# A nanobody against a bacterial helix-turn-helix transcriptional regulator

The covered surface of this bacterial helix-turn-helix transcriptional regulator ran along a helix near its N-terminus, took in a lysine from another helix, and extended to an acidic loop near the C-terminus. The binder was a 122-residue nanobody. Structures and outcomes alike were computed, with effects on binding predicted from modelled interfaces and never measured.

Target sequence: MNDPQIEQKLIQVGQRLKALRKAKGYTNYEQFAYEHNIGRAQYGRYEKGSDLRLSSLFKVLQAMDISPEEFFREGFEEIGKNDK

Starting nanobody: QVQLQESGGGSVQPGGSLTLSCAASGYIDKDYYMGWFRQAPGKENEGVAAIIPIKGYTTYADSVKGRFTISRDNAKDTVYLRMNSLKPEDTAIYYCASFLPLSWKRLVDVYWGQGTQVTVSS

Numbering runs sequentially along each chain and follows no antibody scheme. Every change was made in the binder, and the residues it is said to touch belong to the target. Each candidate was built on the best design so far and compared with it.

## The binder's loops at K18 and E74

The first candidate was P53Q+S103K+V108Y. In CDR3, S103 had rested against target E74 and V108 had grazed A19, K22 and A23, while P53 in CDR2 had only brushed Q15. Following these changes, the complex was predicted to be far less stable. No reliable binding geometry emerged. Lysine beside a glutamate looks attractive, but all three replacements were larger and may have crowded the interface.

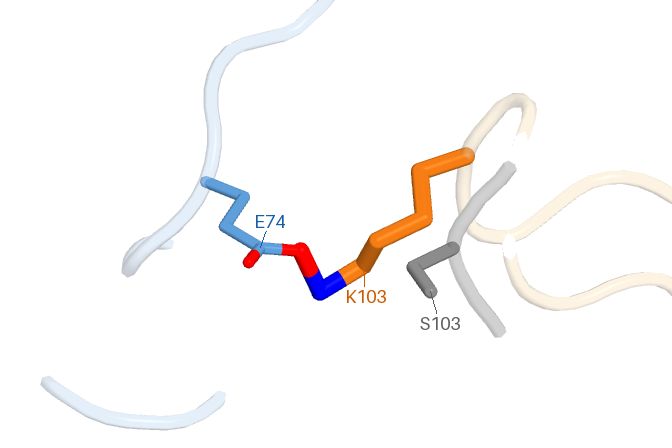
S103K is shown beside target E74, with the old side chain in gray, the new one in orange and target residues in blue. Each close-up shows one of several predicted models, with close polar atoms joined by dashes; a bond that most other predictions lack is treated as absent in the text.

D29T+I54H replaced a CDR1 aspartate that formed a salt bridge with target K18 and a CDR2 isoleucine that lay against I11 and K48. The predicted verdict on the pair was a probable impairment. Its placement on the target was uncertain. Threonine cannot supply the lost charge, and histidine may be too polar or rigid beside I11.

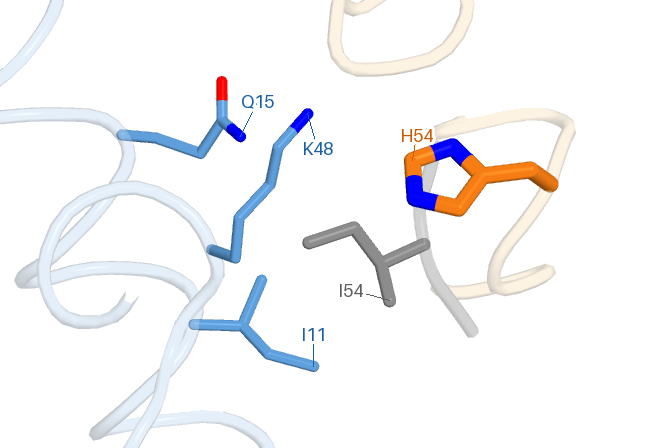
I54H is shown with target I11, Q15 and K48, the variant laid onto the earlier design's pose.

Y33F+L102I+S103D altered the contacts of Y33 with target Q15 and of S103 with E74, along with L102, which touched A19 and L20 and hydrogen-bonded through its backbone to R16. The variant was expected to keep about the same affinity and was not adopted. F33 and I102 reproduced the old contacts, suggesting that the tyrosine hydroxyl and the exact leucine shape were dispensable. D103 put like charges together at E74, while binder V108 settled against A19, so small costs and gains may have cancelled.

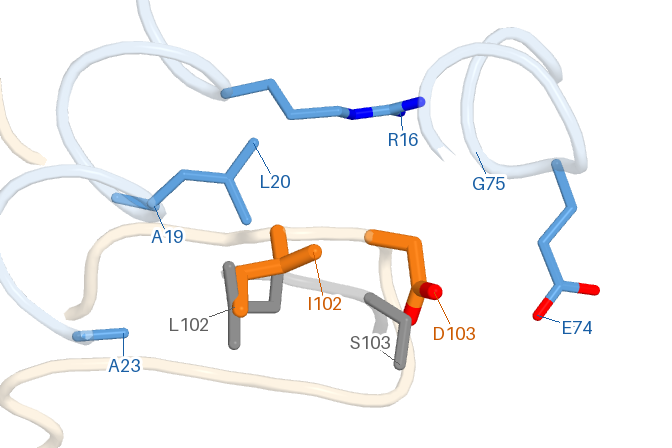
L102I+S103D is shown with target R16, A19, L20, A23, E74 and G75.

L102W+S103Y put aromatic rings at the CDR3 positions that met target R16, A19 and L20, and neighbouring E74. With both in place, the modelled complex was less stable. It lacked a dependable pose, perhaps because two large rings could not fit between the helix and the acidic loop.

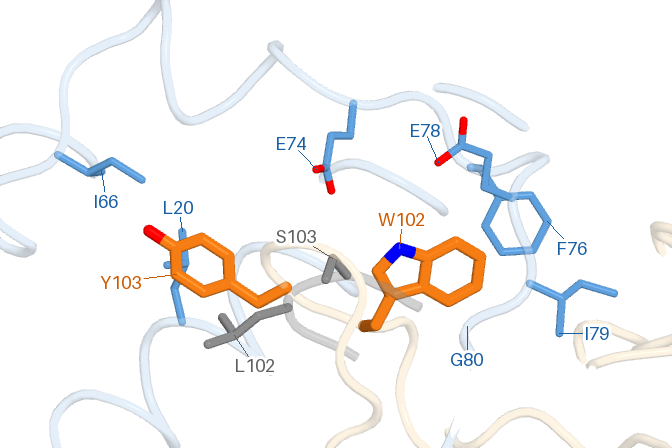
L102W+S103Y is shown among target residues including L20, I66, E74, F76 and I79.

## CDR2 and CDR3 along the helix and acidic loop

Y57N+L100Y+R106A touched three areas. Y57 had covered target Q8 and I11, L100 had lain across K18, A19 and K22, and R106 had formed a salt bridge with E74. The prediction was a probable impairment, and a large one. The binder could not be placed with confidence. Losing a ring at I11, losing a charge pair and adding bulk over A19 were all plausible causes.

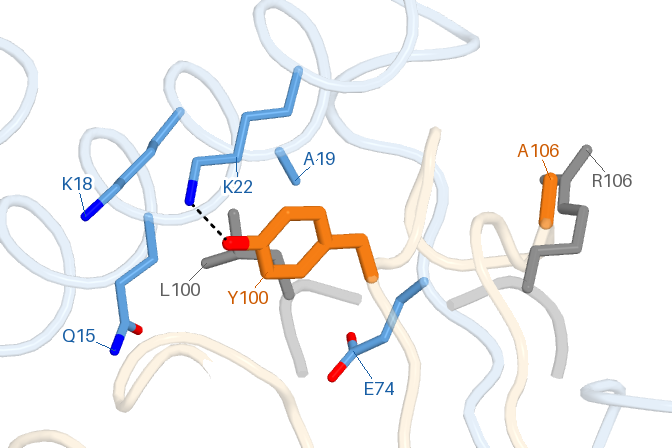
L100Y+R106A is shown with target Q15, K18, A19, K22 and E74.

I54W+W104Y exchanged the isoleucine against target I11 and K48 and the tryptophan against I79. This variant was predicted to lose affinity, and its new contacts could not be established. Tryptophan may have been too bulky at 54, while tyrosine would offer I79 less nonpolar surface.

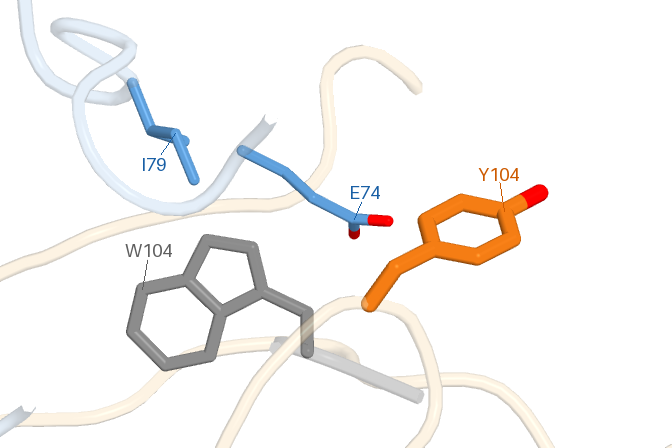
W104Y is shown with target E74 and I79, the variant laid onto the earlier design's pose.

I52T+R106F changed a CDR2 residue that leaned on target Q8 and the arginine paired with E74. Afterwards, the complex was computed to be much less stable, with no trustworthy pose. Both candidates that removed R106 fared badly, consistent with E74 needing a positive partner, although neither tested that change alone.

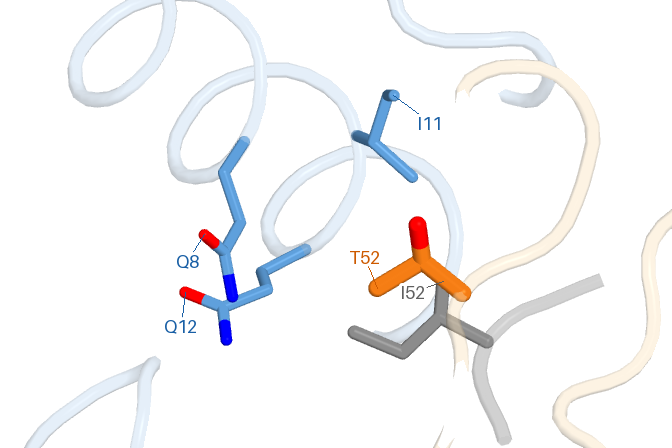
I52T is shown with target Q8, I11 and Q12.

Y32E+L100D brought two acids toward the target's lysines. Y32 had touched and hydrogen-bonded to K22, and L100 had spanned K18, A19 and K22. In the prediction, this was a probable and severe impairment. No convincing arrangement was found. Aspartate at 100 may have buried a charge against A19 and the nonpolar stems of the lysines, but the two changes could not be judged separately.

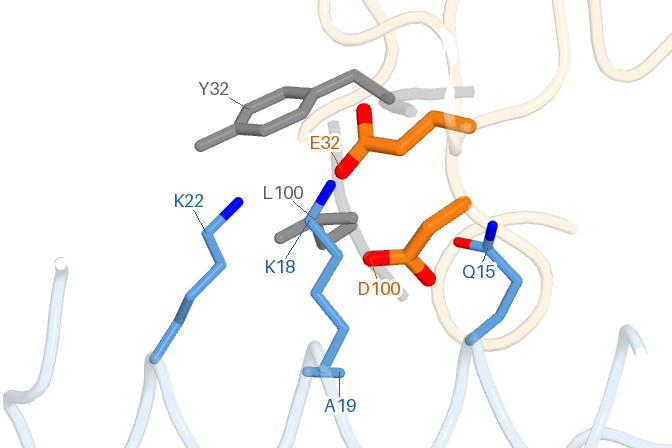
Y32E+L100D is shown with target Q15, K18, A19 and K22.

## Contacts at I11, Q15 and I79

I54M+T59V changed two CDR2 residues, the first lying against target I11 and K48 and the second against I79. The variant was predicted to gain affinity and became the best design so far. M54 and V59 kept the same partners, and binder V108 came to rest on A19. Flexible, nonpolar methionine may have fitted where the histidine and tryptophan rings had not, though these similar contacts did not clearly explain the gain.

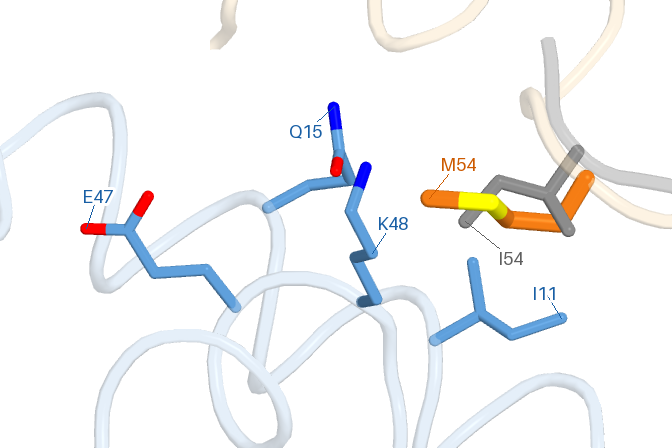
I54M is shown with target I11, Q15, E47 and K48.

L100I+P101V altered adjacent CDR3 residues. L100 had covered target K18, A19 and K22, while P101 had made only glancing contact with R16 and A19. Following this pair, the modelled complex was more stable, and both changes were carried forward.

I100 extended its contacts to Q15, and the backbone of V101 hydrogen-bonded to Q12 and Q15. Replacing proline frees a backbone NH and relaxes the loop, which may have allowed this fit. Elsewhere, binder Y32 reached K18, K105 paired with E77, and R106 paired with E74 as it had at the start. Binder D29 and D31 lost their salt bridges to K18, and I52 left Q8.

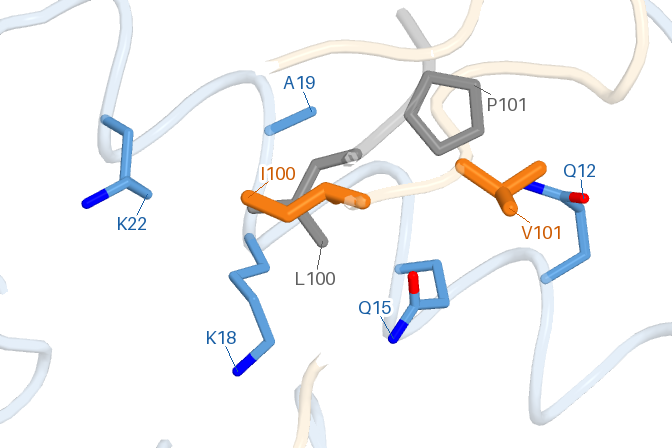
L100I+P101V is shown with target Q12, Q15, K18, A19 and K22.

D29K+Y57D+L102V came next. By then D29 had no steady partner, Y57 lay against target E7 and I11, and L102 touched A19 while its backbone bonded to Q12 and R16. The computed outcome was a probable impairment by a wide margin, with the pose unresolved. K29 near K18 and D57 near E7 could each have introduced repulsion, and valine may have been too short at 102.

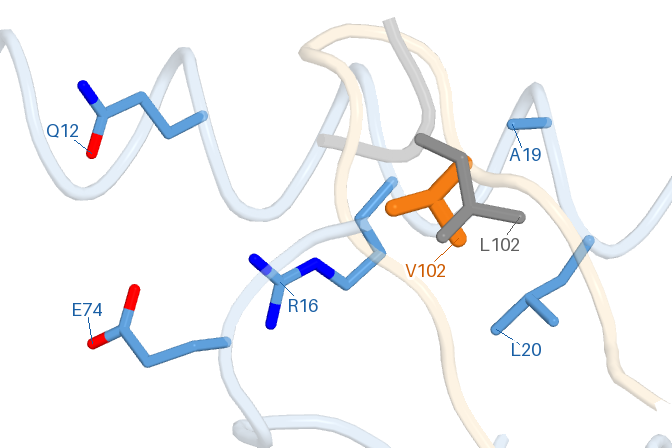
L102V is shown with target Q12, R16, A19, L20 and E74.

Y33S+V59M+W104V replaced the ring against target Q15, the valine against I79, and the tryptophan against E78 and I79. This variant was expected to lose much of its affinity. The binder shifted, with S33 hydrogen-bonding to Q15 and M59 still touching I79. V104 met G75, F76 and E78 and made a backbone-to-backbone hydrogen bond with G80.

Binder D29 and D31 regained K18 and I52 reached I11, but Y32 lost its contacts with K18 and K22, and D31 no longer lay against K48. The new contacts apparently could not make up for the loss of two large rings.

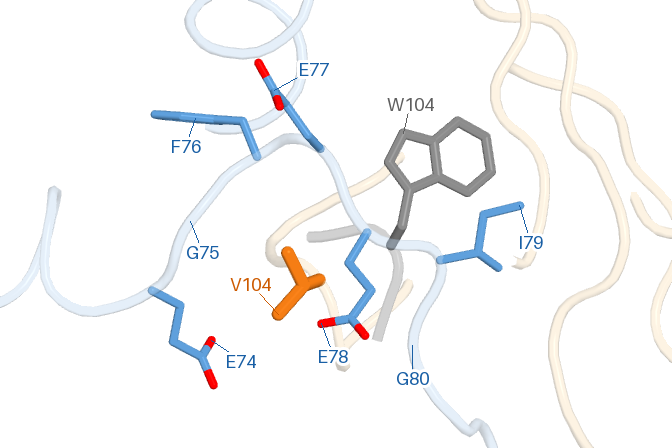
W104V is shown with the target loop from E74 to G80.

## The charged edges and the helix face

Y32E+V59T+K105G changed Y32, which touched target K18 and hydrogen-bonded to K22, and returned the I79 contact at 59 to threonine. It also removed K105, which touched D83 and formed a salt bridge with E77. With these changes, the complex was predicted to be more stable, and the candidate became the best design so far.

E32 formed a salt bridge with K18, as binder D29 did once more. T59 kept I79, and G105 made no steady contact. Better charge pairing at K18 was a plausible reason, although glycine may also have eased the CDR3 conformation. The result pointed to L100D as the likelier problem in Y32E+L100D, though the background had since changed.

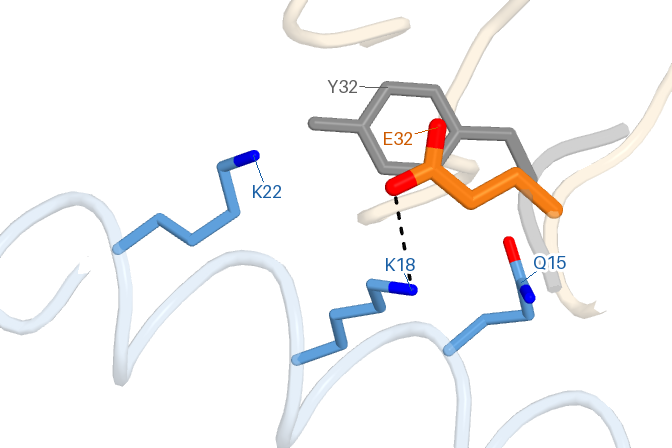
Y32E is shown with target Q15, K18 and K22.

Y57F+S103N modified the ring against target E7 and I11 and the serine that now hydrogen-bonded to E74. The prediction for the pair was a probable impairment. F57 kept its neighbours and added Q8, but N103 touched G75 in place of E74, and binder K55 lost a hydrogen bond to the K48 backbone. Those lost bonds may have outweighed the extra packing.

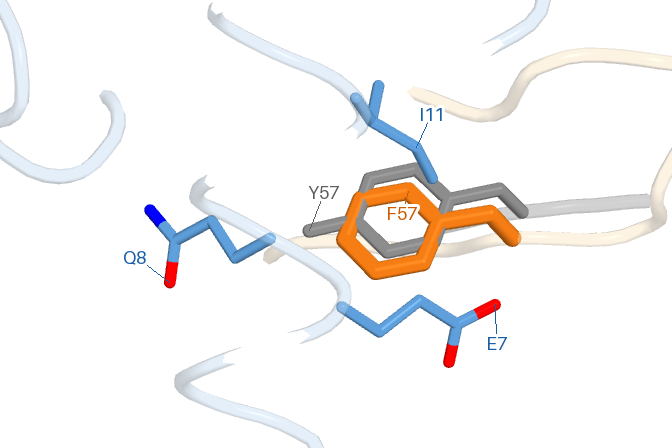
Y57F is shown with target E7, Q8 and I11.

Y33A+S103G removed the ring against target Q15 and the hydroxyl bonded to E74. The variant was predicted to lose affinity heavily and had no well-defined pose. Since phenylalanine had been tolerated at 33, whereas serine and alanine both appeared in poor candidates, the ring probably mattered.

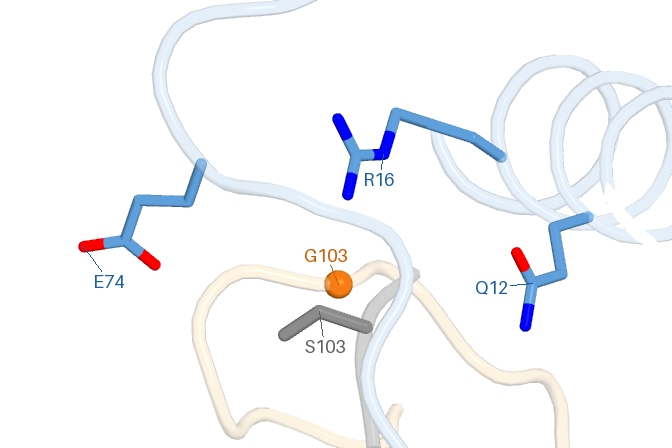
S103G is shown with target Q12, R16 and E74.

I100W+S103R enlarged the residue spanning target Q15, K18, A19 and K22 and the serine at E74. Following these changes, the computed complex was far less stable. Its geometry remained uncertain, but the result echoed earlier candidates with a ring at 100 or a long side chain at 103, suggesting limited room at one or both.

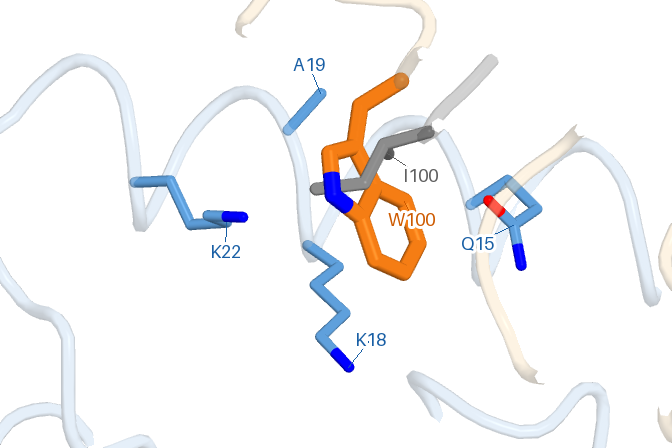
I100W is shown with target Q15, K18, A19 and K22.

## The assembled interface

The best design overall carried Y32E+I54M+L100I+P101V+K105G, with position 59 back at threonine. It was predicted to bind far better than the starting nanobody, with a confidently modelled interface.

Final nanobody: QVQLQESGGGSVQPGGSLTLSCAASGYIDKDEYMGWFRQAPGKENEGVAAIIPMKGYTTYADSVKGRFTISRDNAKDTVYLRMNSLKPEDTAIYYCASFIVLSWGRLVDVYWGQGTQVTVSS

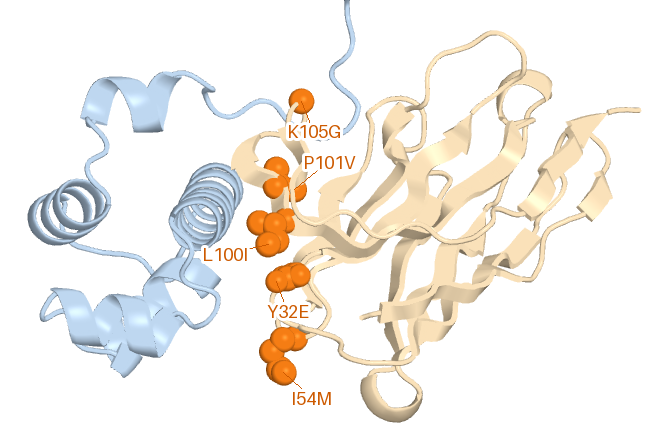
The whole final complex is shown with the target in pale blue, the binder in pale orange and side chains that differ from the start as orange spheres.

## What this target wants from a binder

These preferences are inferences, because every candidate combined several changes. Along the target helix, the predictions favored medium aliphatic side chains at binder 100 and 102, covering A19 and its neighbours, with valine at 101 and backbone hydrogen bonds to Q12, Q15 and R16. They favored aromatic rings at 33 against Q15 and at 57 against E7 and I11, and tryptophan at 104 against E78 and I79. Either threonine or valine served at 59. Methionine was favored at 54, although it made no steady contact in the final model.

Around the edges, the predictions favored complementary charges. Binder D29 and E32 paired with target K18, D31 with K48, D109 with K22, and R106 with E74, which also hydrogen-bonded to the small, polar S103. The salt bridge from binder 105 to E77 appeared dispensable.

The predictions argued against rings at 54, 100 or 102, an acid at 100, and long or bulky side chains at 103. They also disfavored shrinking the aromatic residues at 33, 57 and 104 or removing the positive charge at 106.